# Mutating a minibinder against GlcG

A histidine on a helix of GlcG, a protein from Pseudomonadota, was the landmark of this site. Its ring, able both to pack against side chains and to form hydrogen bonds, met several parts of a 63-residue minibinder.

Target sequence: MTFTLACLMATQAHAALAQHPDLDLATAQRLANGSGCVAAVAVLDRGGNILVQQRGDGVGPHNTEAARLKAYTALSTKTPTRLFAERARNNPEAANLSSLGQLLLLGGGVPVYEGKQLVGAIGIAGAGGAEQDEACAIKATESVGLATHP

Starting binder: SGPFSAAFIDLIARMQAAFFEIDITDSEALEAIIAEYAPRLSDEERRLAEEYLERLMEIARRQ

Structure prediction before any mutation:
Amino acid sequence: MTFTLACLMATQAHAALAQHPDLDLATAQRLANGSGCVAAVAVLDRGGNILVQQRGDGVGPHNTEAARLKAYTALSTKTPTRLFAERARNNPEAANLSSLGQLLLLGGGVPVYEGKQLVGAIGIAGAGGAEQDEACAIKATESVGLATHP
Amino acid sequence: SGPFSAAFIDLIARMQAAFFEIDITDSEALEAIIAEYAPRLSDEERRLAEEYLERLMEIARRQ
Repeated sequence: MTFTLACLMATQAHAALAQHPDLDLATAQRLANGSGCVAAVAVLDRGGNILVQQRGDGVGPHNTEAARLKAYTALSTKTPTRLFAERARNNPEAANLSSLGQLLLLGGGVPVYEGKQLVGAIGIAGAGGAEQDEACAIKATESVGLATHP
Repeated sequence: SGPFSAAFIDLIARMQAAFFEIDITDSEALEAIIAEYAPRLSDEERRLAEEYLERLMEIARRQ
């Protein structure tokens, strides 16, 4: 009589958890300093957490909050805030009413991409108006080898 | 509730530009912007615009 010990080999399909690249603090600091603009700057990671929030000398305190909200808006919409504002004006039915308390319809926020992956966002305020703020944000993003679009 | 009008979206954008870009924190100045739009707003939209103004004033007081 031969006893075969069957080793129970359980092959389980484990839940697949999404993995995404995310900004780290070192890159966020380079982003914040990369525009060459005197402004308020906010850099958020992919989850919307503040990595850097800073205000250039002489920049108004309201611009600090604007920079954070611009970055949050760009992250949330995956869209430069200037373009989001244009779309909202041209098609109000597409505006998300539950988000108006936290979204800004002002240029100066851009999403930050590594290739096709959203890794965070940057917002700039007080550099001289919404167009200038956006230009500063784009320059900062490009200065670290990242993009404002996939 | 239903979608907002184009006038309301434009009002919110103007209030945000005035407050965050130009640093107009005077409630009377922001009320004047709301009054400019009021004839084109629903009652609900006018109430929400005033509510938004109060949120801006709260931010200004914390700064």

All structures and effects on binding described here were computed, and none was measured in an experiment.

That histidine, His62, touched the binder's Phe19, Asp23, Thr25 and Gln63. Along the binder's first helix, Asp10 formed a salt bridge with target Arg89, and Gln16 hydrogen-bonded to the backbone of target Leu103 and Leu105. Each trial mutated the baseline, meaning the best binder up to that point.

## Trial 1: Ile9→Phe

Ile9, in the first helix, rested against target Ala88, Arg89 and Pro92. Replacing it with phenylalanine reduced predicted binding. The ring kept Pro92 and reached Ala95 but lost Ala88 and Arg89, suggesting that it fitted this spot poorly. A new hydrogen bond from binder Arg55 to the backbone of target Gly101 did not compensate.

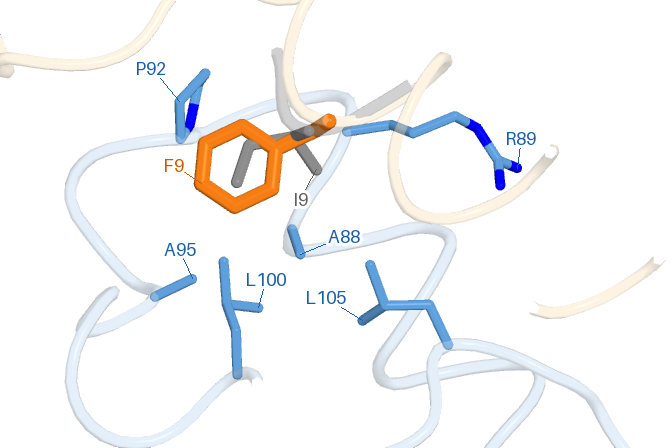
Ile9→Phe near target Ala88, Arg89, Pro92 and Ala95, with the old side chain gray, the new one orange and target residues blue. The close-ups each come from a single predicted structure, whose polar contacts are dashed; the discussion ignores those that don't recur across predictions.

## Trial 2: Ile9→Val

The same isoleucine was shortened to valine, and predicted binding was unchanged. Valine still met target Ala88, Arg89 and Pro92, probably because it shares isoleucine's branching at the beta carbon.

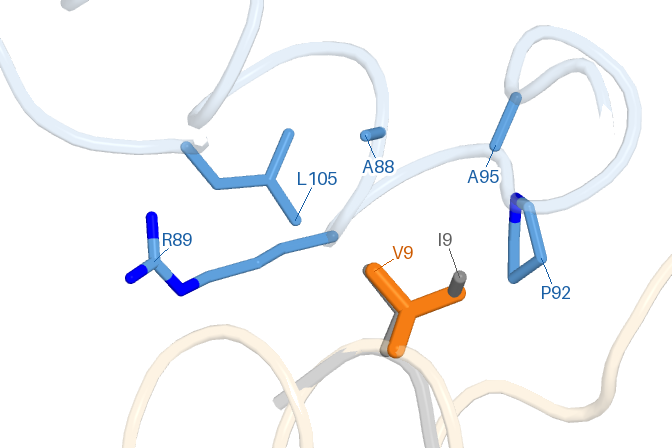
Ile9→Val with target Ala88, Arg89 and Pro92.

## Trial 3: Thr25→Ile

Thr25, a loop residue touching target His62, became isoleucine. Predicted binding stayed level. Isoleucine made no lasting target contact, so the threonine's contact seemed dispensable.

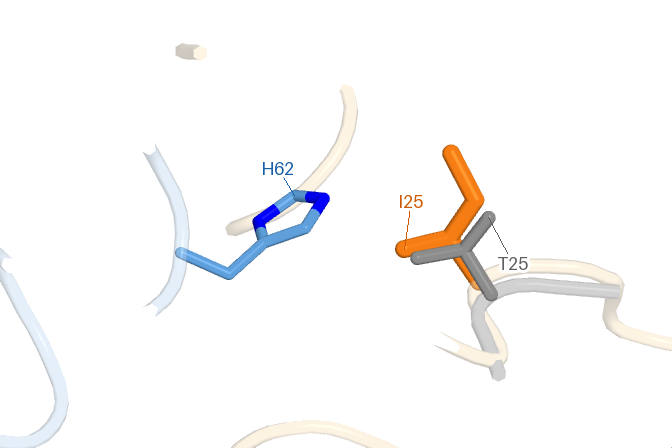
Thr25→Ile with target His62.

## Trial 4: Ala13→Leu, Phe20→Asp, Glu21→Arg and Asp23→Thr

In the first helix, Ala13 touched target Leu105, Phe20 lay against Glu65, Ala66, Leu69 and Leu104, and Glu21 met Gly129 and Ala130, hydrogen-bonding to the latter's backbone. Loop residue Asp23 touched target His62. Mutating them together brought a large predicted loss, and the binder could not be placed reliably. Putting a charge into Phe20's largely nonpolar surroundings was one plausible cause, but the mutations were not separated.

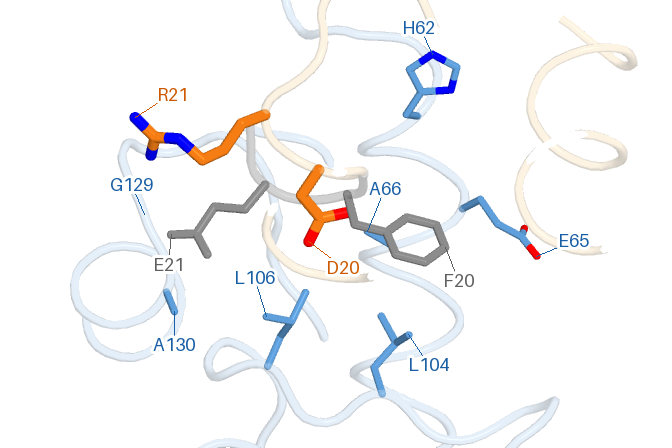
Phe20→Asp and Glu21→Arg, overlaid on the baseline pose, with target Glu65, Ala66, Leu104, Gly129 and Ala130.

## Trial 5: Gly2→Ser

Gly2, in the N-terminal loop, had no stable partner on the target. With serine there, predicted binding was essentially the same. The added side chain found no partner either.

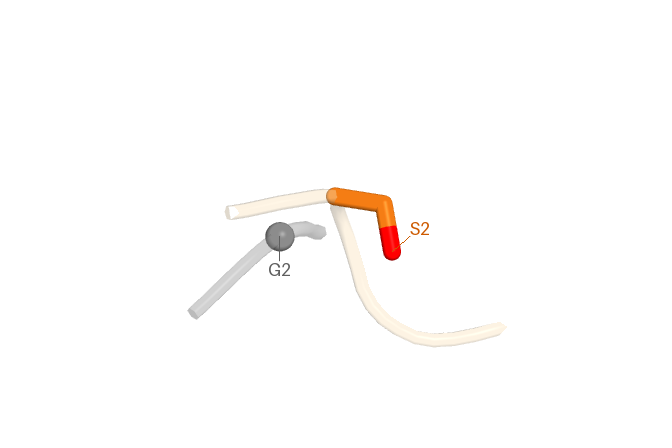
Gly2→Ser, with no target residue near enough to draw.

## Trial 6: Ser1→Met, Ala17→Val, Thr25→Asn and Arg55→Leu

In the loops, Ser1 made no consistent contact and Thr25 touched target His62. Ala17 in the first helix grazed target Leu106, as Arg55 in the third did Gly101. The combined mutations diminished predicted binding. The modelled arrangement was uncertain, leaving no contacts from which to trace the cause.

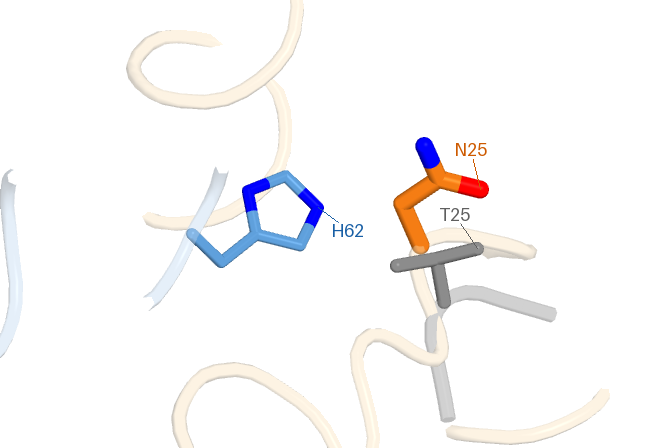
Thr25→Asn with target His62.

## Trial 7: Phe20→Gly

Glycine removed the ring that lay against target Glu65, Ala66, Leu69 and Leu104. Predicted binding was sharply reduced, and no dependable pose emerged. This single mutation suggested that Phe20 was a hydrophobic anchor, consistent with the loss in the Asp20 variant, although glycine may also have loosened the helix. The starting design remained the baseline.

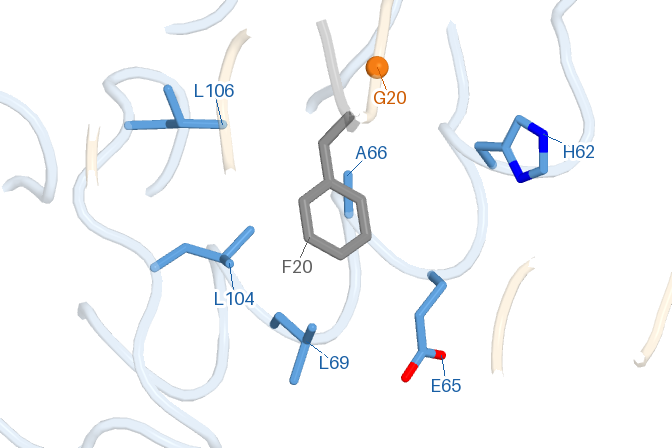
Phe20→Gly, overlaid on the baseline pose, with target Glu65, Ala66, Leu69 and Leu104.

## Trial 8: Phe4→Pro

Phe4, in the N-terminal loop, leaned on target Leu97. Substituting proline improved predicted binding, and this variant became the baseline. Proline nestled against target Ala95, Asn96, Leu97 and Leu100. Elsewhere, binder Glu21 reached target Leu106, while binder Tyr52 met target Gly101 and Arg55 hydrogen-bonded to that glycine's backbone. The compact, rigid ring may have steadied the loop and let the whole binder sit more closely.

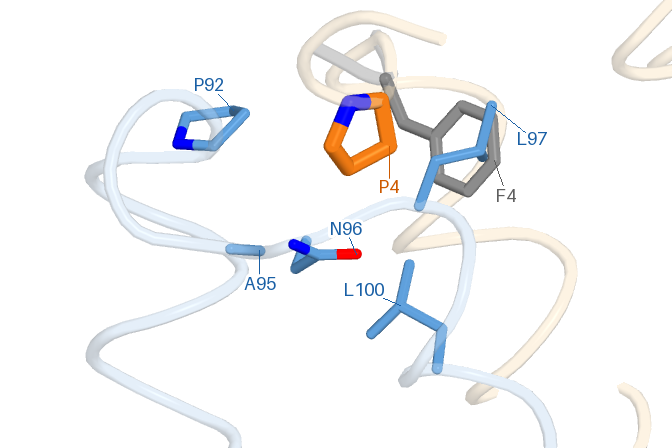
Phe4→Pro with target Ala95, Asn96, Leu97 and Leu100.

## Trial 9: Ala6→Met

Ala6, early in the first helix, only brushed target Pro92. Methionine left predicted binding unchanged, despite packing against both Arg89 and Pro92. The cost of ordering its flexible side chain may have offset the added contact.

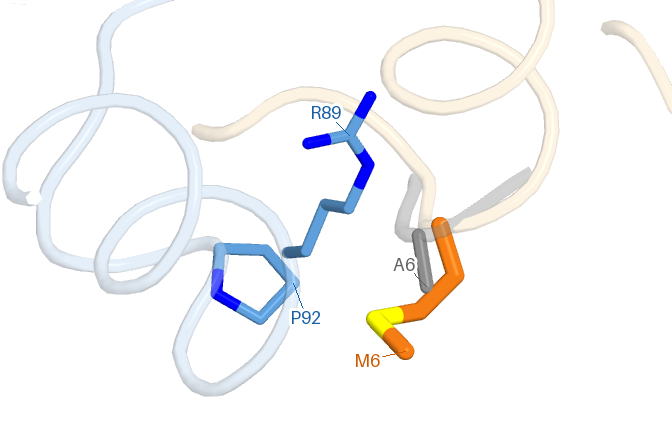
Ala6→Met with target Arg89 and Pro92.

## Trial 10: Leu48→His

Leu48, in the third helix, touched target Leu97. Histidine produced neither a predicted gain nor a loss. It kept the contact, which apparently did not require a purely nonpolar side chain.

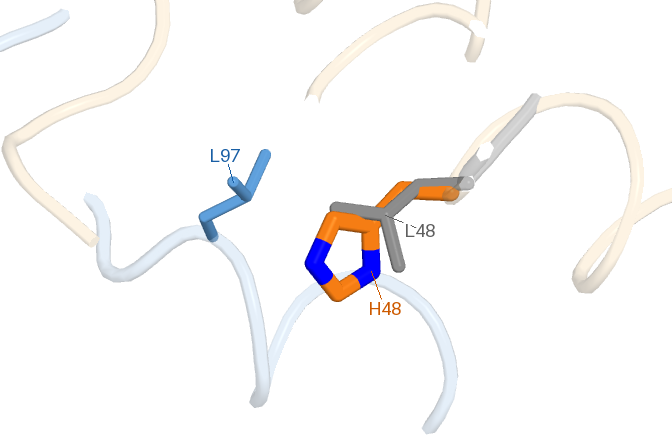
Leu48→His with target Leu97.

## Trial 11: Gln63→His

The C-terminal Gln63, resting on target His62, became histidine. Predicted binding held steady. The new ring touched target Pro61 instead, and binder Ser1 met target Leu97, probably an exchange of minor contacts.

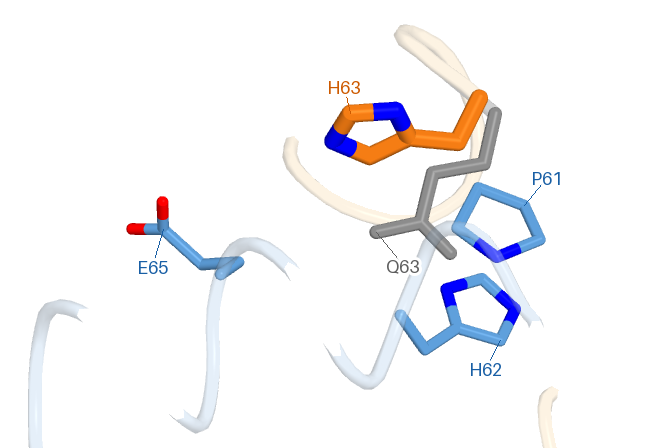
Gln63→His with target Pro61, His62 and Glu65.

## Trial 12: Asp23→Phe

Asp23 sat in a loop against target His62. Phenylalanine made little difference to predicted binding. It too touched His62, while binder Ser1 and Glu45 reached target Leu97. Position 23 thus appeared to accept quite different chemistries.

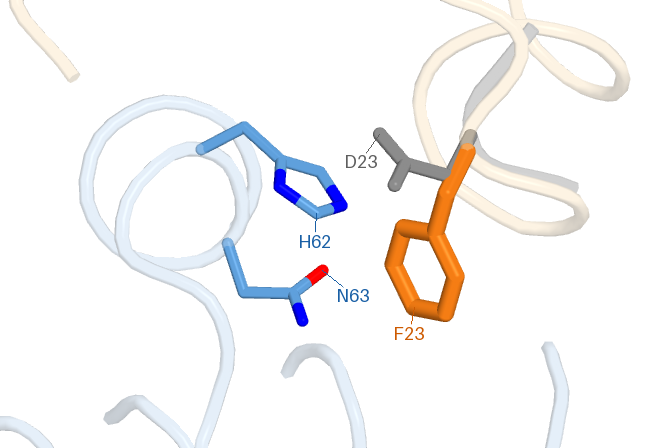
Asp23→Phe with target His62 and Asn63.

## Trial 13: Ile9→Leu

Ile9, against target Ala88, Arg89 and Pro92, was exchanged for its isomer leucine. The result was a predicted loss. Leucine touched Ala88, Pro92 and Leu100 but, like phenylalanine, let go of Arg89. Since valine had kept both that contact and the predicted binding, beta-branched shape seemed to matter more than hydrophobicity alone.

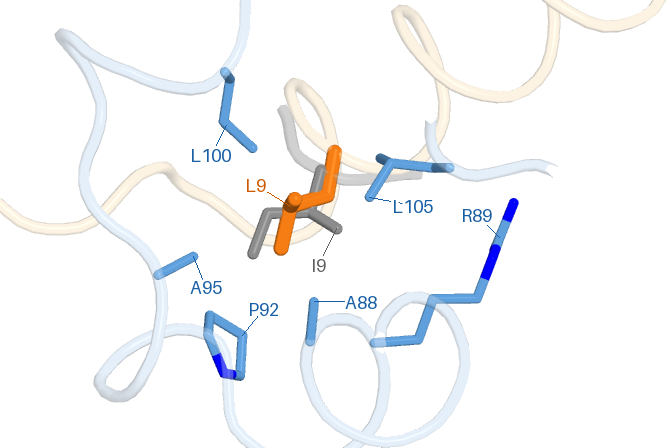
Ile9→Leu with target Ala88, Arg89, Pro92 and Leu100.

## Trial 14: Ala17→Ile

Ala17 lay just within reach of target Leu106. With isoleucine in its place, predicted binding was unchanged. The larger side chain packed against Leu106, but extra nonpolar contact there apparently added little. The baseline still carried only Phe4→Pro.

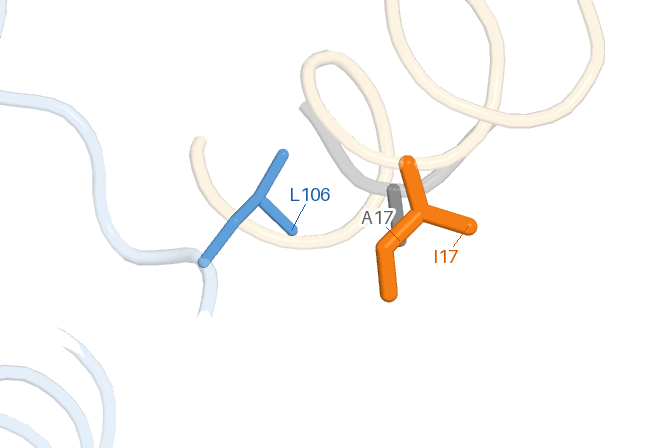
Ala17→Ile with target Leu106.

## Trial 15: Tyr52→Gln

Tyr52, in the third helix, lay against target Gly101. Glutamine was predicted to boost binding and joined the baseline. It only skimmed Gly101, but binder Ile12 now met target Leu105, and binder Glu45 met target Leu97. Removing the bulky ring may have let neighboring surfaces settle together.

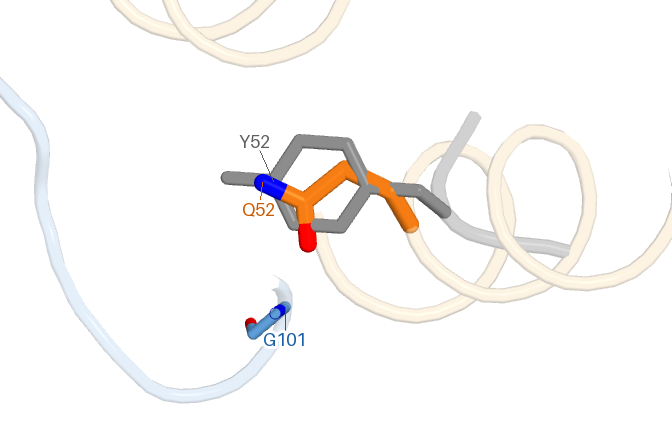
Tyr52→Gln with target Gly101.

## Trial 16: Ala6→Lys, Phe8→Ala, Ile9→Val and Ala17→Lys

All these positions lay in the first helix. Ala6 grazed target Pro92, and Ala17 grazed Leu106. Phe8 touched target Leu97 and Leu100, while Ile9 met Ala88, Arg89, Pro92 and, in this baseline, Leu100. Together the mutations gave a predicted gain and were kept.

Lys6 hydrogen-bonded to the backbone of target Arg89 and lay against Pro92, and Lys17 packed against Leu106. Val9 retained Ala88 and Arg89, whereas Ala8 scarcely reached Leu100. Binder Ile12 shifted from target Leu105 to Leu100, and Glu45 left Leu97. Binder Glu21 gained target Gly129 and no longer sat near the like charge of target Asp133. The new hydrogen bond and eased repulsion may have helped, but no single mutation could be credited.

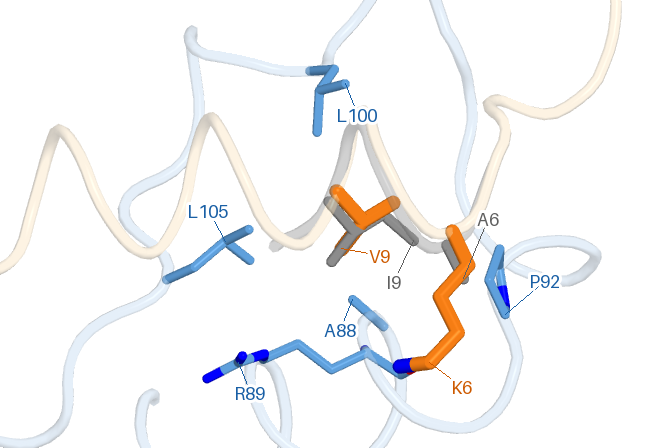
Ile9→Val and Ala6→Lys with target Ala88, Arg89 and Pro92.

## The resulting design

The best design carried Phe4→Pro, Ala6→Lys, Phe8→Ala, Ile9→Val, Ala17→Lys and Tyr52→Gln. Its predicted binding was greatly improved over the start, and its interface was modelled with confidence.

Final binder: SGPPSKAAVDLIARMQKAFFEIDITDSEALEAIIAEYAPRLSDEERRLAEEQLERLMEIARRQ

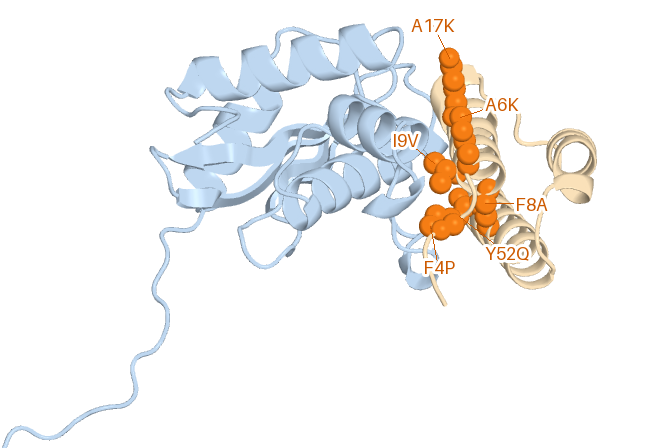
The whole final complex, with the target pale blue, the binder pale orange and side chains that differ from the start as orange spheres.

## What GlcG wanted from a binder

The predictions favored an interface built on the first helix, with a large hydrophobic ring at position 20 against target Ala66, Leu69 and Leu104, and beta-branched isoleucine or valine at position 9 against Ala88 and Arg89. Binder Asp10's salt bridge, Gln16's backbone hydrogen bonds and Phe19's contact with target His62 appeared in both the starting and final designs, though none was tested by mutation.

Along the target's stretch from Ala95 to Gly101, the predictions preferred proline at binder position 4 and glutamine at 52 to the original aromatics. Lysines at 6 and 17 and alanine at 8 were favored only as part of a group. Positions 2, 23, 25, 48 and 63 each tolerated the single substitution tried. The predictions argued against removing the ring at 20 or placing leucine or phenylalanine at 9, and offered no reward for simply adding nonpolar bulk at 6 or 17.